Substitutions in a minibinder against a Phytophthora endonuclease domain protein

The target is the Extracellular Endonuclease subunit A domain-containing protein from Phytophthora.

Target sequence: MSHSQEAMDESFLMTNMSPQVGVGFNRGYWARLEGFMRHLAGKYDAIYVITGPLFLPKKNKRTGEYEVSYPVLSSPPDAIAVPTHFFKVVLGEKRGGEGFATAGFILPNKVIPENKDLRDFQAPLDVIEKQAGLIFFDKLDGVNKVDLCRENTCTLAAAYRRASSVDSQ

Starting binder: MLRISSDEDSADVRAVAERIASLPSGRLAPDNPPPEIRATATVYRKDSAGRLRAFHYDLEVTADQ

A model of the two together, with the target as the first chain:
Amino acid sequence: MSHSQEAMDESFLMTNMSPQVGVGFNRGYWARLEGFMRHLAGKYDAIYVITGPLFLPKKNKRTGEYEVSYPVLSSPPDAIAVPTHFFKVVLGEKRGGEGFATAGFILPNKVIPENKDLRDFQAPLDVIEKQAGLIFFDKLDGVNKVDLCRENTCTLAAAYRRASSVDSQ
Amino acid sequence: MLRISSDEDSADVRAVAERIASLPSGRLAPDNPPPEIRATATVYRKDSAGRLRAFHYDLEVTADQ
């Protein structure tokens, strides 16, 4: 019995980016978050969504030290690291050249309850940049950027319940 | 260094990729980053035919050395 291969196939999905938990994350909360991004597209001239993996440390309460721990798939030297979290960074180009709106989210790579409020995962862009090692929208320094979650309700239940009502008829 | 790629090649895909290059710029964190950072970009905007669509890109950021 191929335990490691079956676990990878059933527990994690290989994306263009990195392995994601399949059931309860990729096909659940994460998919609904991606649907929310599509919903926002109707309100802006353009929506840019940058997505990537994170390997976030936890403080070891016994030693007081920060440690990063994550599983790997396959075996060294070809092991594939499983991210502890994923980020999404969103930039909306406001209509009529009226500027930009931005928001950032950090989600754990695990099963997330369907009713979890998206705002609980919101994080400042500068925190995401430090954690991911990327600078986002560097060429927009000095340009006014408002909080996208002040212009929109950043919850998944509101966005999806209206979008899915047609199929229930 | 930022590398932008897509599995689709069209004038619309190239125009949106140029827009992405004008917005994000990647730098590796100074302390112990992975050897490269991979991300994706999805852009929702109207194409040249006026239809709203999603454009998908892979982003790769490596150290400039």

All structures are computed, and each effect comes from comparing predicted interfaces rather than from measurement.

1. The first mutant changes Ile37 to Val in the binder's second strand, where the isoleucine rests on target Gly133 and Leu134. With this change, the working design is predicted to be matched as a binder. Valine, one carbon smaller, loses Gly133 but keeps Leu134, which suggests that the remaining hydrophobic contact suffices. Ile37 stays.

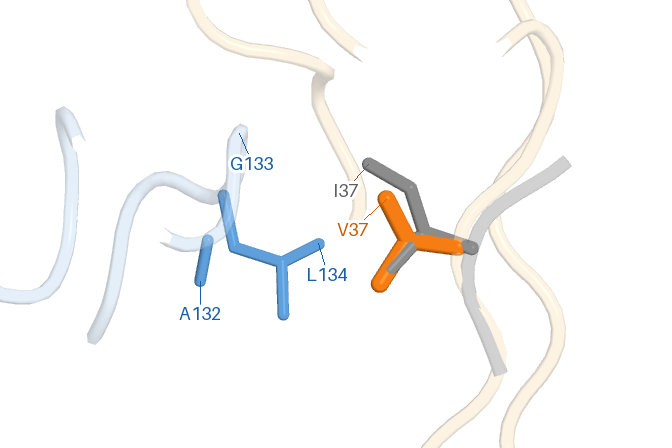
Ile37 to Val beside target Ala132, Gly133 and Leu134, with the old side chain gray, the new one orange and target residues blue. These views use one predicted model apiece and draw its polar contacts as dashes; only those that persist from model to model count as bonds in the text.

2. Further along that strand, binder Val43, which lies against target Tyr48, becomes Ile. With isoleucine in place, the modelled target is engaged worse than by the working design. Ile43 still meets Tyr48, and binder Leu28 and Pro35 gain contacts elsewhere. The extra carbon may fit poorly against the ring, although the contacts do not show why. Val43 is kept.

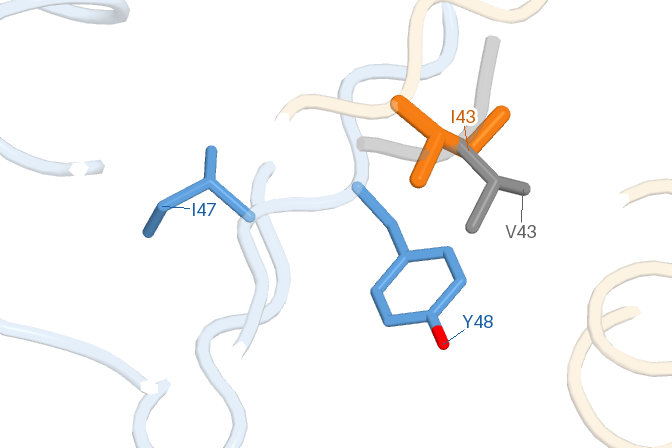
Val43 to Ile with target Ile47 and Tyr48.

3. Leu23 to Ala alters a residue of the binder's helix that nestles among target Tyr48, Leu91 and Leu140. This mutant is predicted to bind more weakly than the working design. Alanine only grazes target Ile135, the binder shifts, and its Tyr44 loses target Met37. A methyl group probably cannot fill the hydrophobic pocket that steadies the pose, and leucine remains.

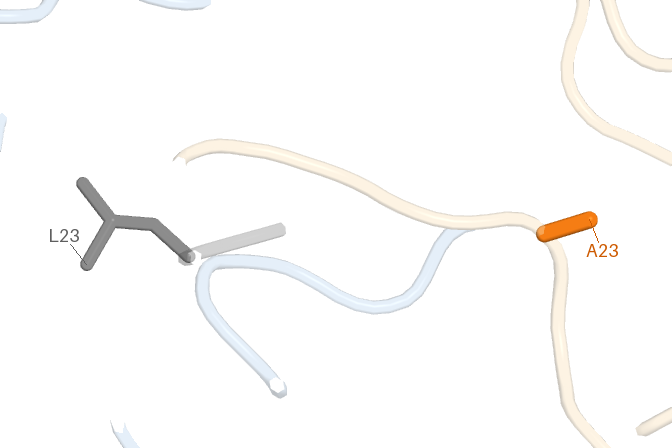
Leu23 to Ala, with the old binder laid onto the new pose.

4. This mutant combines Ser22 to Met in the helix with Ala39 to Val in the second strand. The serine brushes target Lys139, and the alanine lightly touches target Met17, Ile50, Thr51 and Gly52. Swapping in both is expected to leave a roughly equal binder. Met22 remains peripheral and Val39 settles against Ile50 and Thr51, while binder Ile37 loses Gly133 and binder Arg45 loses its hydrogen bond to target Tyr48. Gains and losses may cancel, and neither substitution is kept.

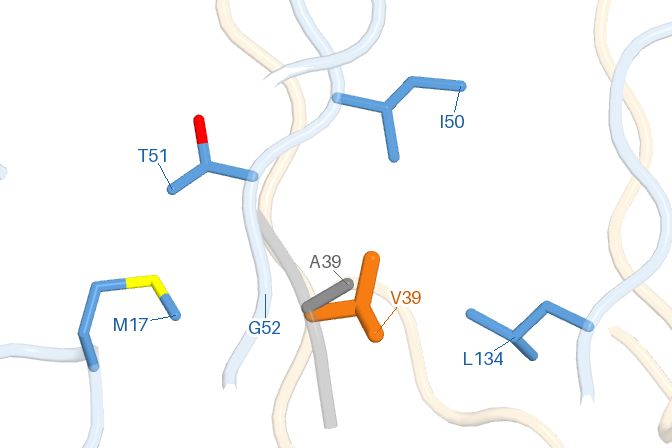
Ala39 to Val among target Met17, Ile50, Thr51, Gly52 and Leu134.

5. Arg45 to Ala shortens a second-strand side chain that lies on target Ala46, hydrogen-bonds to Tyr48 and forms a salt bridge with Glu93. In the model, the substitution seems to help binding. Alanine makes only slight contact with target Asp45 and Ala46, so no new interaction explains the gain. Binder Arg19 also reaches Tyr48 and Glu93, and a second arginine there may have been crowded or redundant. This mutant becomes the working design.

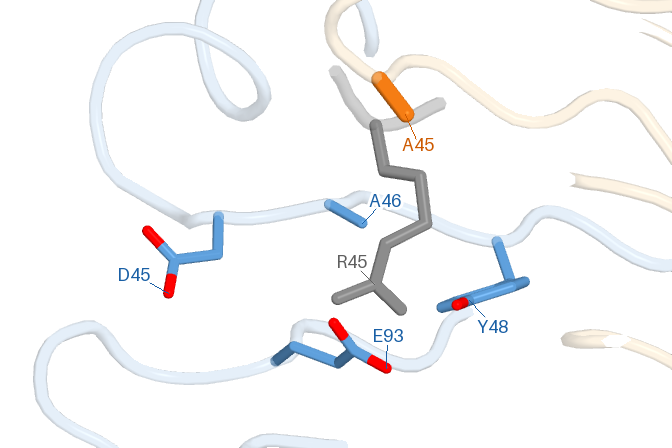
Arg45 to Ala with target Asp45, Ala46, Tyr48 and Glu93.

6. Binder Leu28, a loop residue skimming target Gly133, Leu134 and Ile135, becomes Pro. If this change is made, the working design is about matched in predicted binding. Proline skims the same residues, although binder Pro24 loses target Phe137. The loop apparently accepts a more rigid backbone without profiting from it, and Leu28 stays.

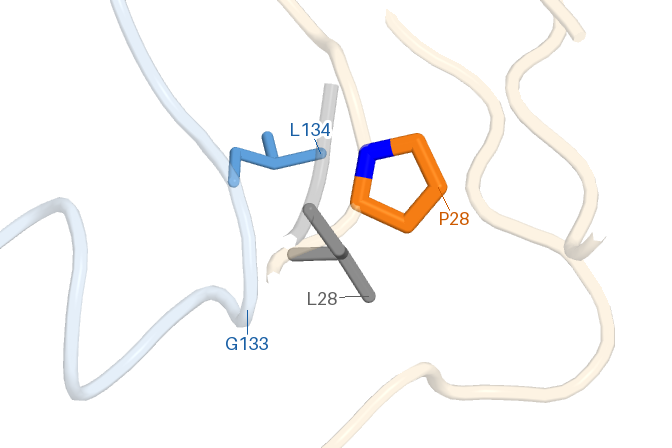
Leu28 to Pro near target Gly133 and Leu134, with the old binder laid onto the new pose.

7. Ser6 to Trp replaces a binder loop residue that has no lasting contact with the target. With tryptophan in place, predicted engagement is far worse than for the working design. Trp6 finds no steady partner either, but the pose moves. Binder Gly26 replaces Arg27 in the backbone bond to target Ile135, and binder Leu28 gains a backbone bond to target Gly133 and contact with Glu129. The bulky ring may disturb the binder's own fold and so misalign this loop. Ser6 is retained.

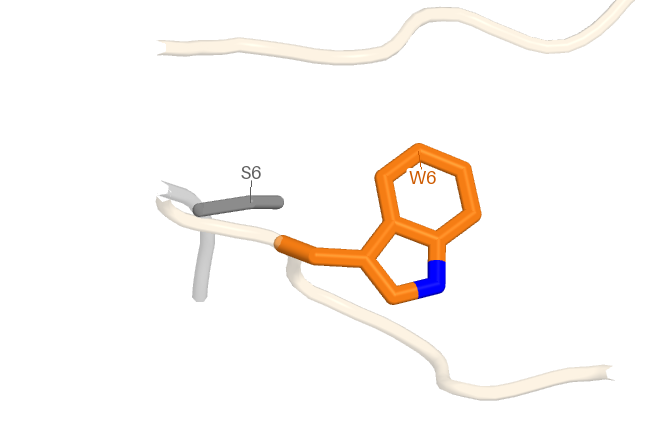
Ser6 to Trp, with the old binder laid onto the new pose.

8. Ile4 to Tyr falls in the binder's first strand, also without steady target contact. The mutant is computed to bind more weakly than the working design. Tyrosine makes no stable contact itself, but binder Val61 loses target Leu134, while binder Pro35 and Arg38 reach target Phe55 and Pro53. The effect is presumably indirect, perhaps through altered packing within the binder. Ile4 stays.

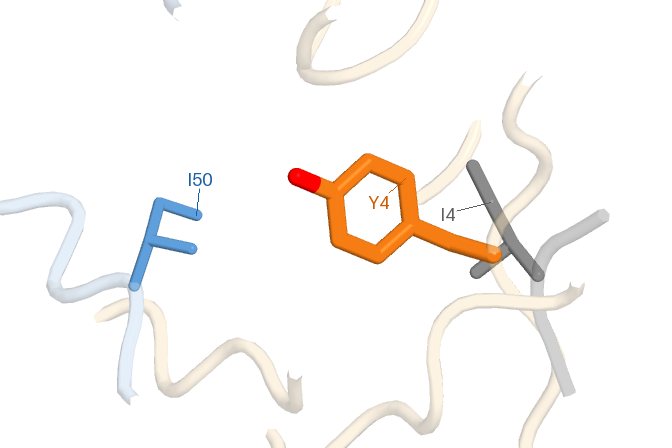
Ile4 to Tyr near target Ile50.

9. Ile37 to Val returns, now alongside Ala45, with the binder's isoleucine still on target Gly133 and Leu134. Swapping in valine leaves an about equally good binder in the prediction. Again only the Leu134 contact survives, supporting the idea that either branched side chain serves. The working design is unchanged.

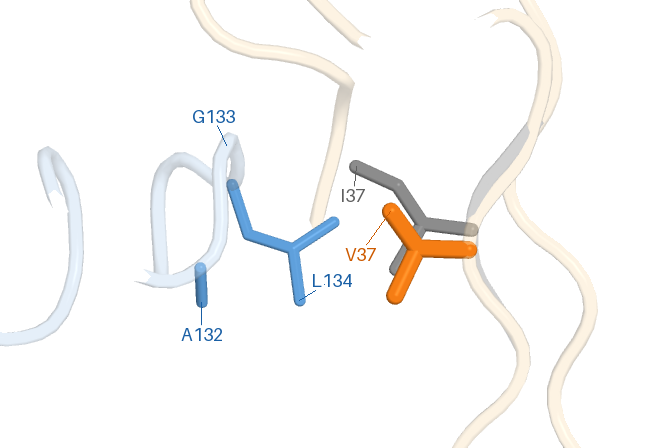
Ile37 to Val beside target Ala132, Gly133 and Leu134.

10. Binder Ser5, a first-strand residue with no persistent target partner, becomes Arg. This seems not to matter for predicted binding. Arginine likewise forms no lasting contact, and its flexible, charged side chain can probably remain in solvent. It is not carried forward.

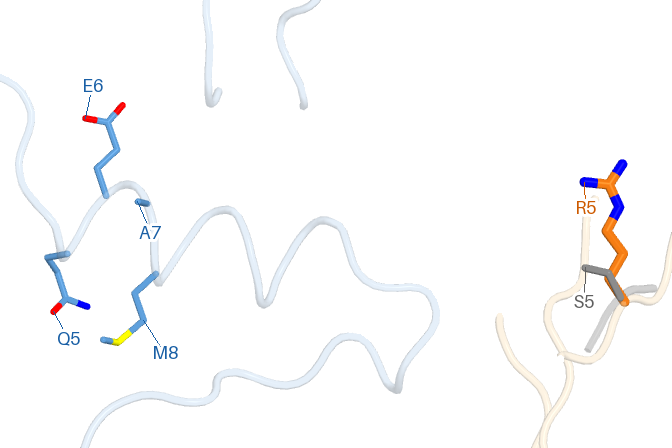
Ser5 to Arg near target Gln5, Glu6, Ala7 and Met8.

11. Pro24 to His changes the loop just after the binder's helix, where proline currently rests on target Phe137 and Leu140. With this substitution, the working design is predicted to be outperformed. Histidine lies against target Ile50, Phe136 and Phe137 and hydrogen-bonds to the Phe137 backbone. Neighbouring binder Leu23 gains contact with target Leu91 and backbone bonds to Asp138 and Lys139. A ring that both packs and hydrogen-bonds seems to suit this site, and removing proline may let the backbone settle closer. His24 joins the working design.

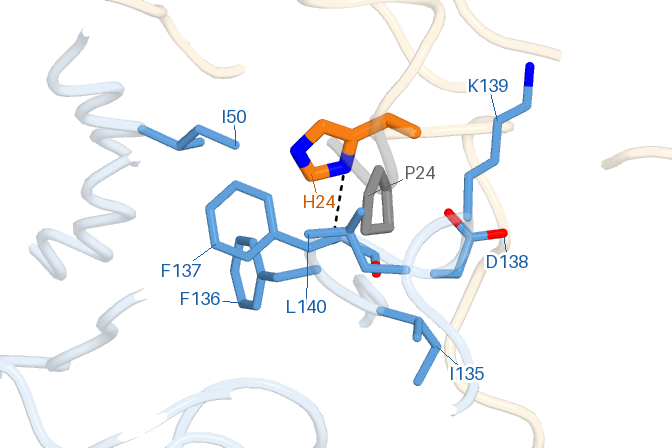
Pro24 to His with target Ile50 and the stretch from Ile135 to Leu140.

12. Tyr44 to Phe removes a hydroxyl from the binder's second strand. The tyrosine lies against target Met37, Arg38, Ala41, Ile47 and Val49, and its backbone pairs with Ile47. With phenylalanine in place, the modelled target is engaged about as well as before. Only the Val49 contact disappears, so the ring and backbone probably do most of the work. Tyr44 remains.

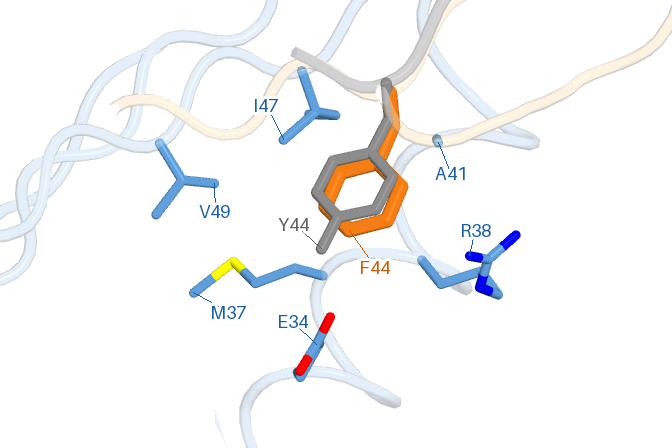
Tyr44 to Phe among target Glu34, Met37, Arg38, Ala41, Ile47 and Val49.

13. Gly26 to Asp and Ala29 to Met are made together in the binder's loop. The glycine grazes target Asp138, while the alanine sits on target Gly133 and bonds to its backbone. This mutant is predicted to bind more weakly than the working design. Asp26 has no steady contact, and Met29 touches Gly133 and Leu134 but lacks the backbone bond. Binder Ala21 and Arg27 lose their hydrogen bonds to target Lys139 and Ile135, and His24 leaves target Ile50. Repulsion from Asp138, lost glycine flexibility or methionine's bulk could each unseat the loop, and the effects cannot be separated. Both are discarded.

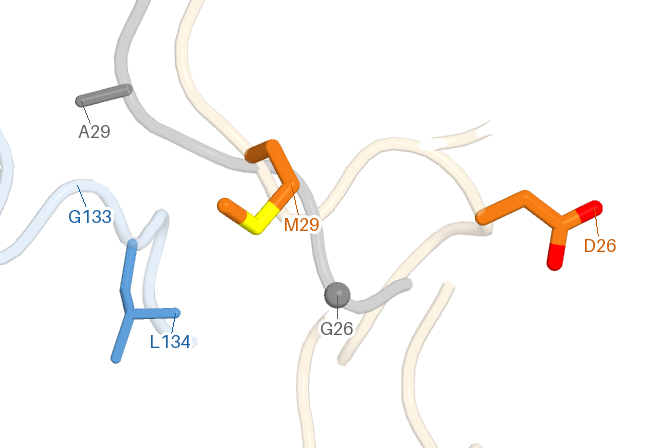
Ala29 to Met and Gly26 to Asp, with target Gly133 and Leu134 and the old binder laid onto the new pose.

14. Binder Leu23 becomes Phe. The leucine now contacts target Tyr48, Leu91, Phe137 and Leu140, with backbone bonds to Asp138 and Lys139. Swapping in phenylalanine is expected to give a comparable binder. The ring trades Phe137 for target Phe100 and keeps the rest, while binder Arg19 loses its hydrogen bond to Tyr48. Given the alanine result, the pocket appears to need hydrophobic bulk but to accept different shapes. Leu23 stays.

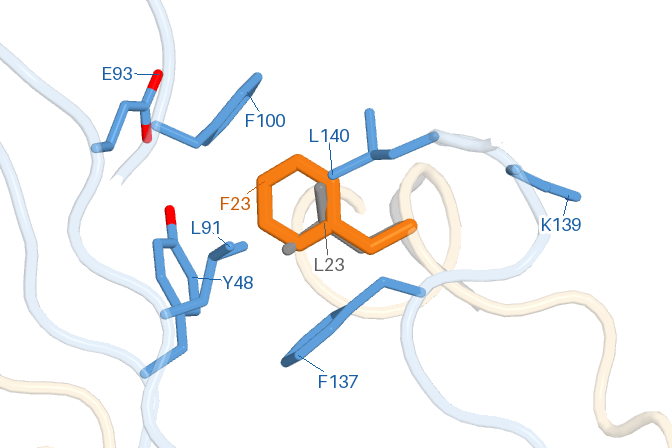
Leu23 to Phe among target Tyr48, Leu91, Phe100, Phe137 and Leu140.

15. Thr42 to Gln changes a second-strand binder residue whose backbone pairs with target Val49. The substitution seems to hurt predicted binding. The pairing persists, so the contacts leave the loss unexplained. Threonine's branched side chain favors strand geometry and may support the pairing better than glutamine does. Thr42 is kept.

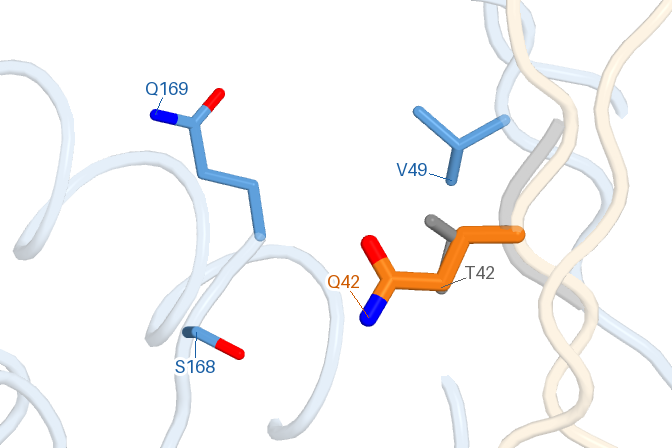
Thr42 to Gln with target Val49, Ser168 and Gln169.

16. Ala41 to Leu accompanies Val43 to Ile in the same binder strand. The alanine lightly touches target Val49 and Ile50, and the valine meets target Tyr48. If both are made, the working design remains the better predicted binder. Leu41 reaches Ile50 and Ile43 keeps Tyr48, but binder His24 trades Ile50 for target Leu134, and binder Leu23 loses target Leu91. The added bulk may crowd these neighbours, although Ile43 was already unfavorable alone and Leu41 cannot be judged separately. Neither is retained.

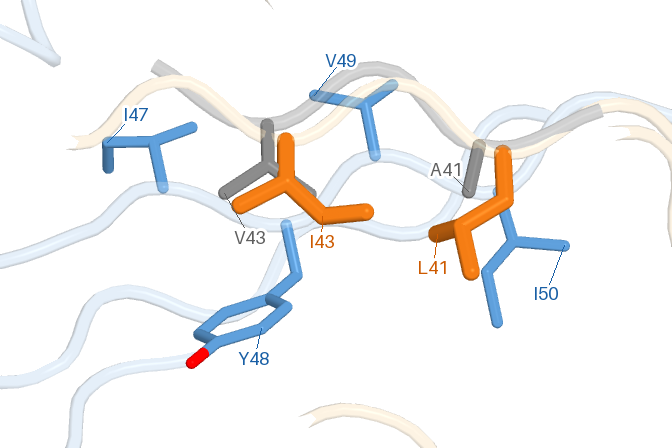
Ala41 to Leu and Val43 to Ile along target Ile47, Tyr48, Val49 and Ile50.

17. Pro34 to Glu, at a binder loop position without steady target contact, is paired with Ala45 to Lys, where alanine grazes target Asp45 and Ala46. With both in place, the modelled target is engaged better than by the working design. Lys45 lies on Ala46 without restoring arginine's bonds to target Tyr48 and Glu93, and Glu34 finds no stable partner. Binder Ser25 gains contact with target Lys139, while binder Arg19 loses its hydrogen bond to Tyr48. Lysine may add packing without arginine's crowding, or the loop may relax, but neither substitution can be credited alone. Both are carried forward.

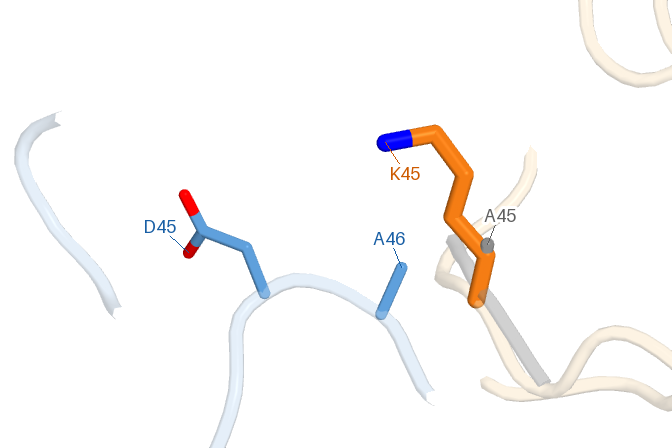
Ala45 to Lys beside target Asp45 and Ala46.

This last mutant is the best design overall. It differs from the start by Pro24 to His, Pro34 to Glu and Arg45 to Lys, and is predicted to bind far better, with a confidently modelled interface.

Final binder: MLRISSDEDSADVRAVAERIASLHSGRLAPDNPEPEIRATATVYKKDSAGRLRAFHYDLEVTADQ

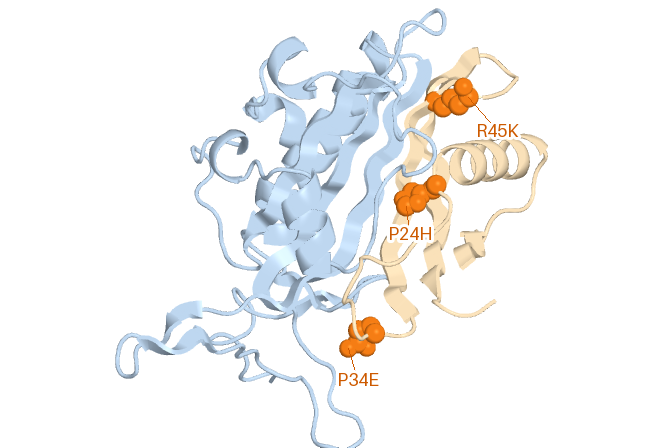
The whole final complex, with the target pale blue, the binder pale orange and the side chains that differ from the start as orange spheres.

The predictions favor a binder that holds both a target strand and a neighbouring loop. Binder Thr40, Thr42 and Tyr44 pair by backbone with target Thr51, Val49 and Ile47. Along this strand, binder position 42 prefers threonine to glutamine, 43 prefers valine to isoleucine, and 44 accepts either tyrosine or phenylalanine against the target's helix. Position 45 does better with alanine, or with lysine alongside Glu34, than with arginine, leaving target Glu93 to binder Arg19.

Binder position 23 needs a large hydrophobic side chain in the pocket of target Tyr48, Leu91 and Leu140. Position 24 favors histidine over proline against target Ile50, Phe136 and Phe137, and isoleucine or valine at 37 covers target Leu134. The backbone bonds from binder residues 21 to 29 to the target loop between Gly133 and Lys139 appear worth preserving. The models disfavor emptying the pocket, combining Asp26 with Met29, and placing bulky aromatics at binder positions 4 and 6, even though these have no steady contact with the target.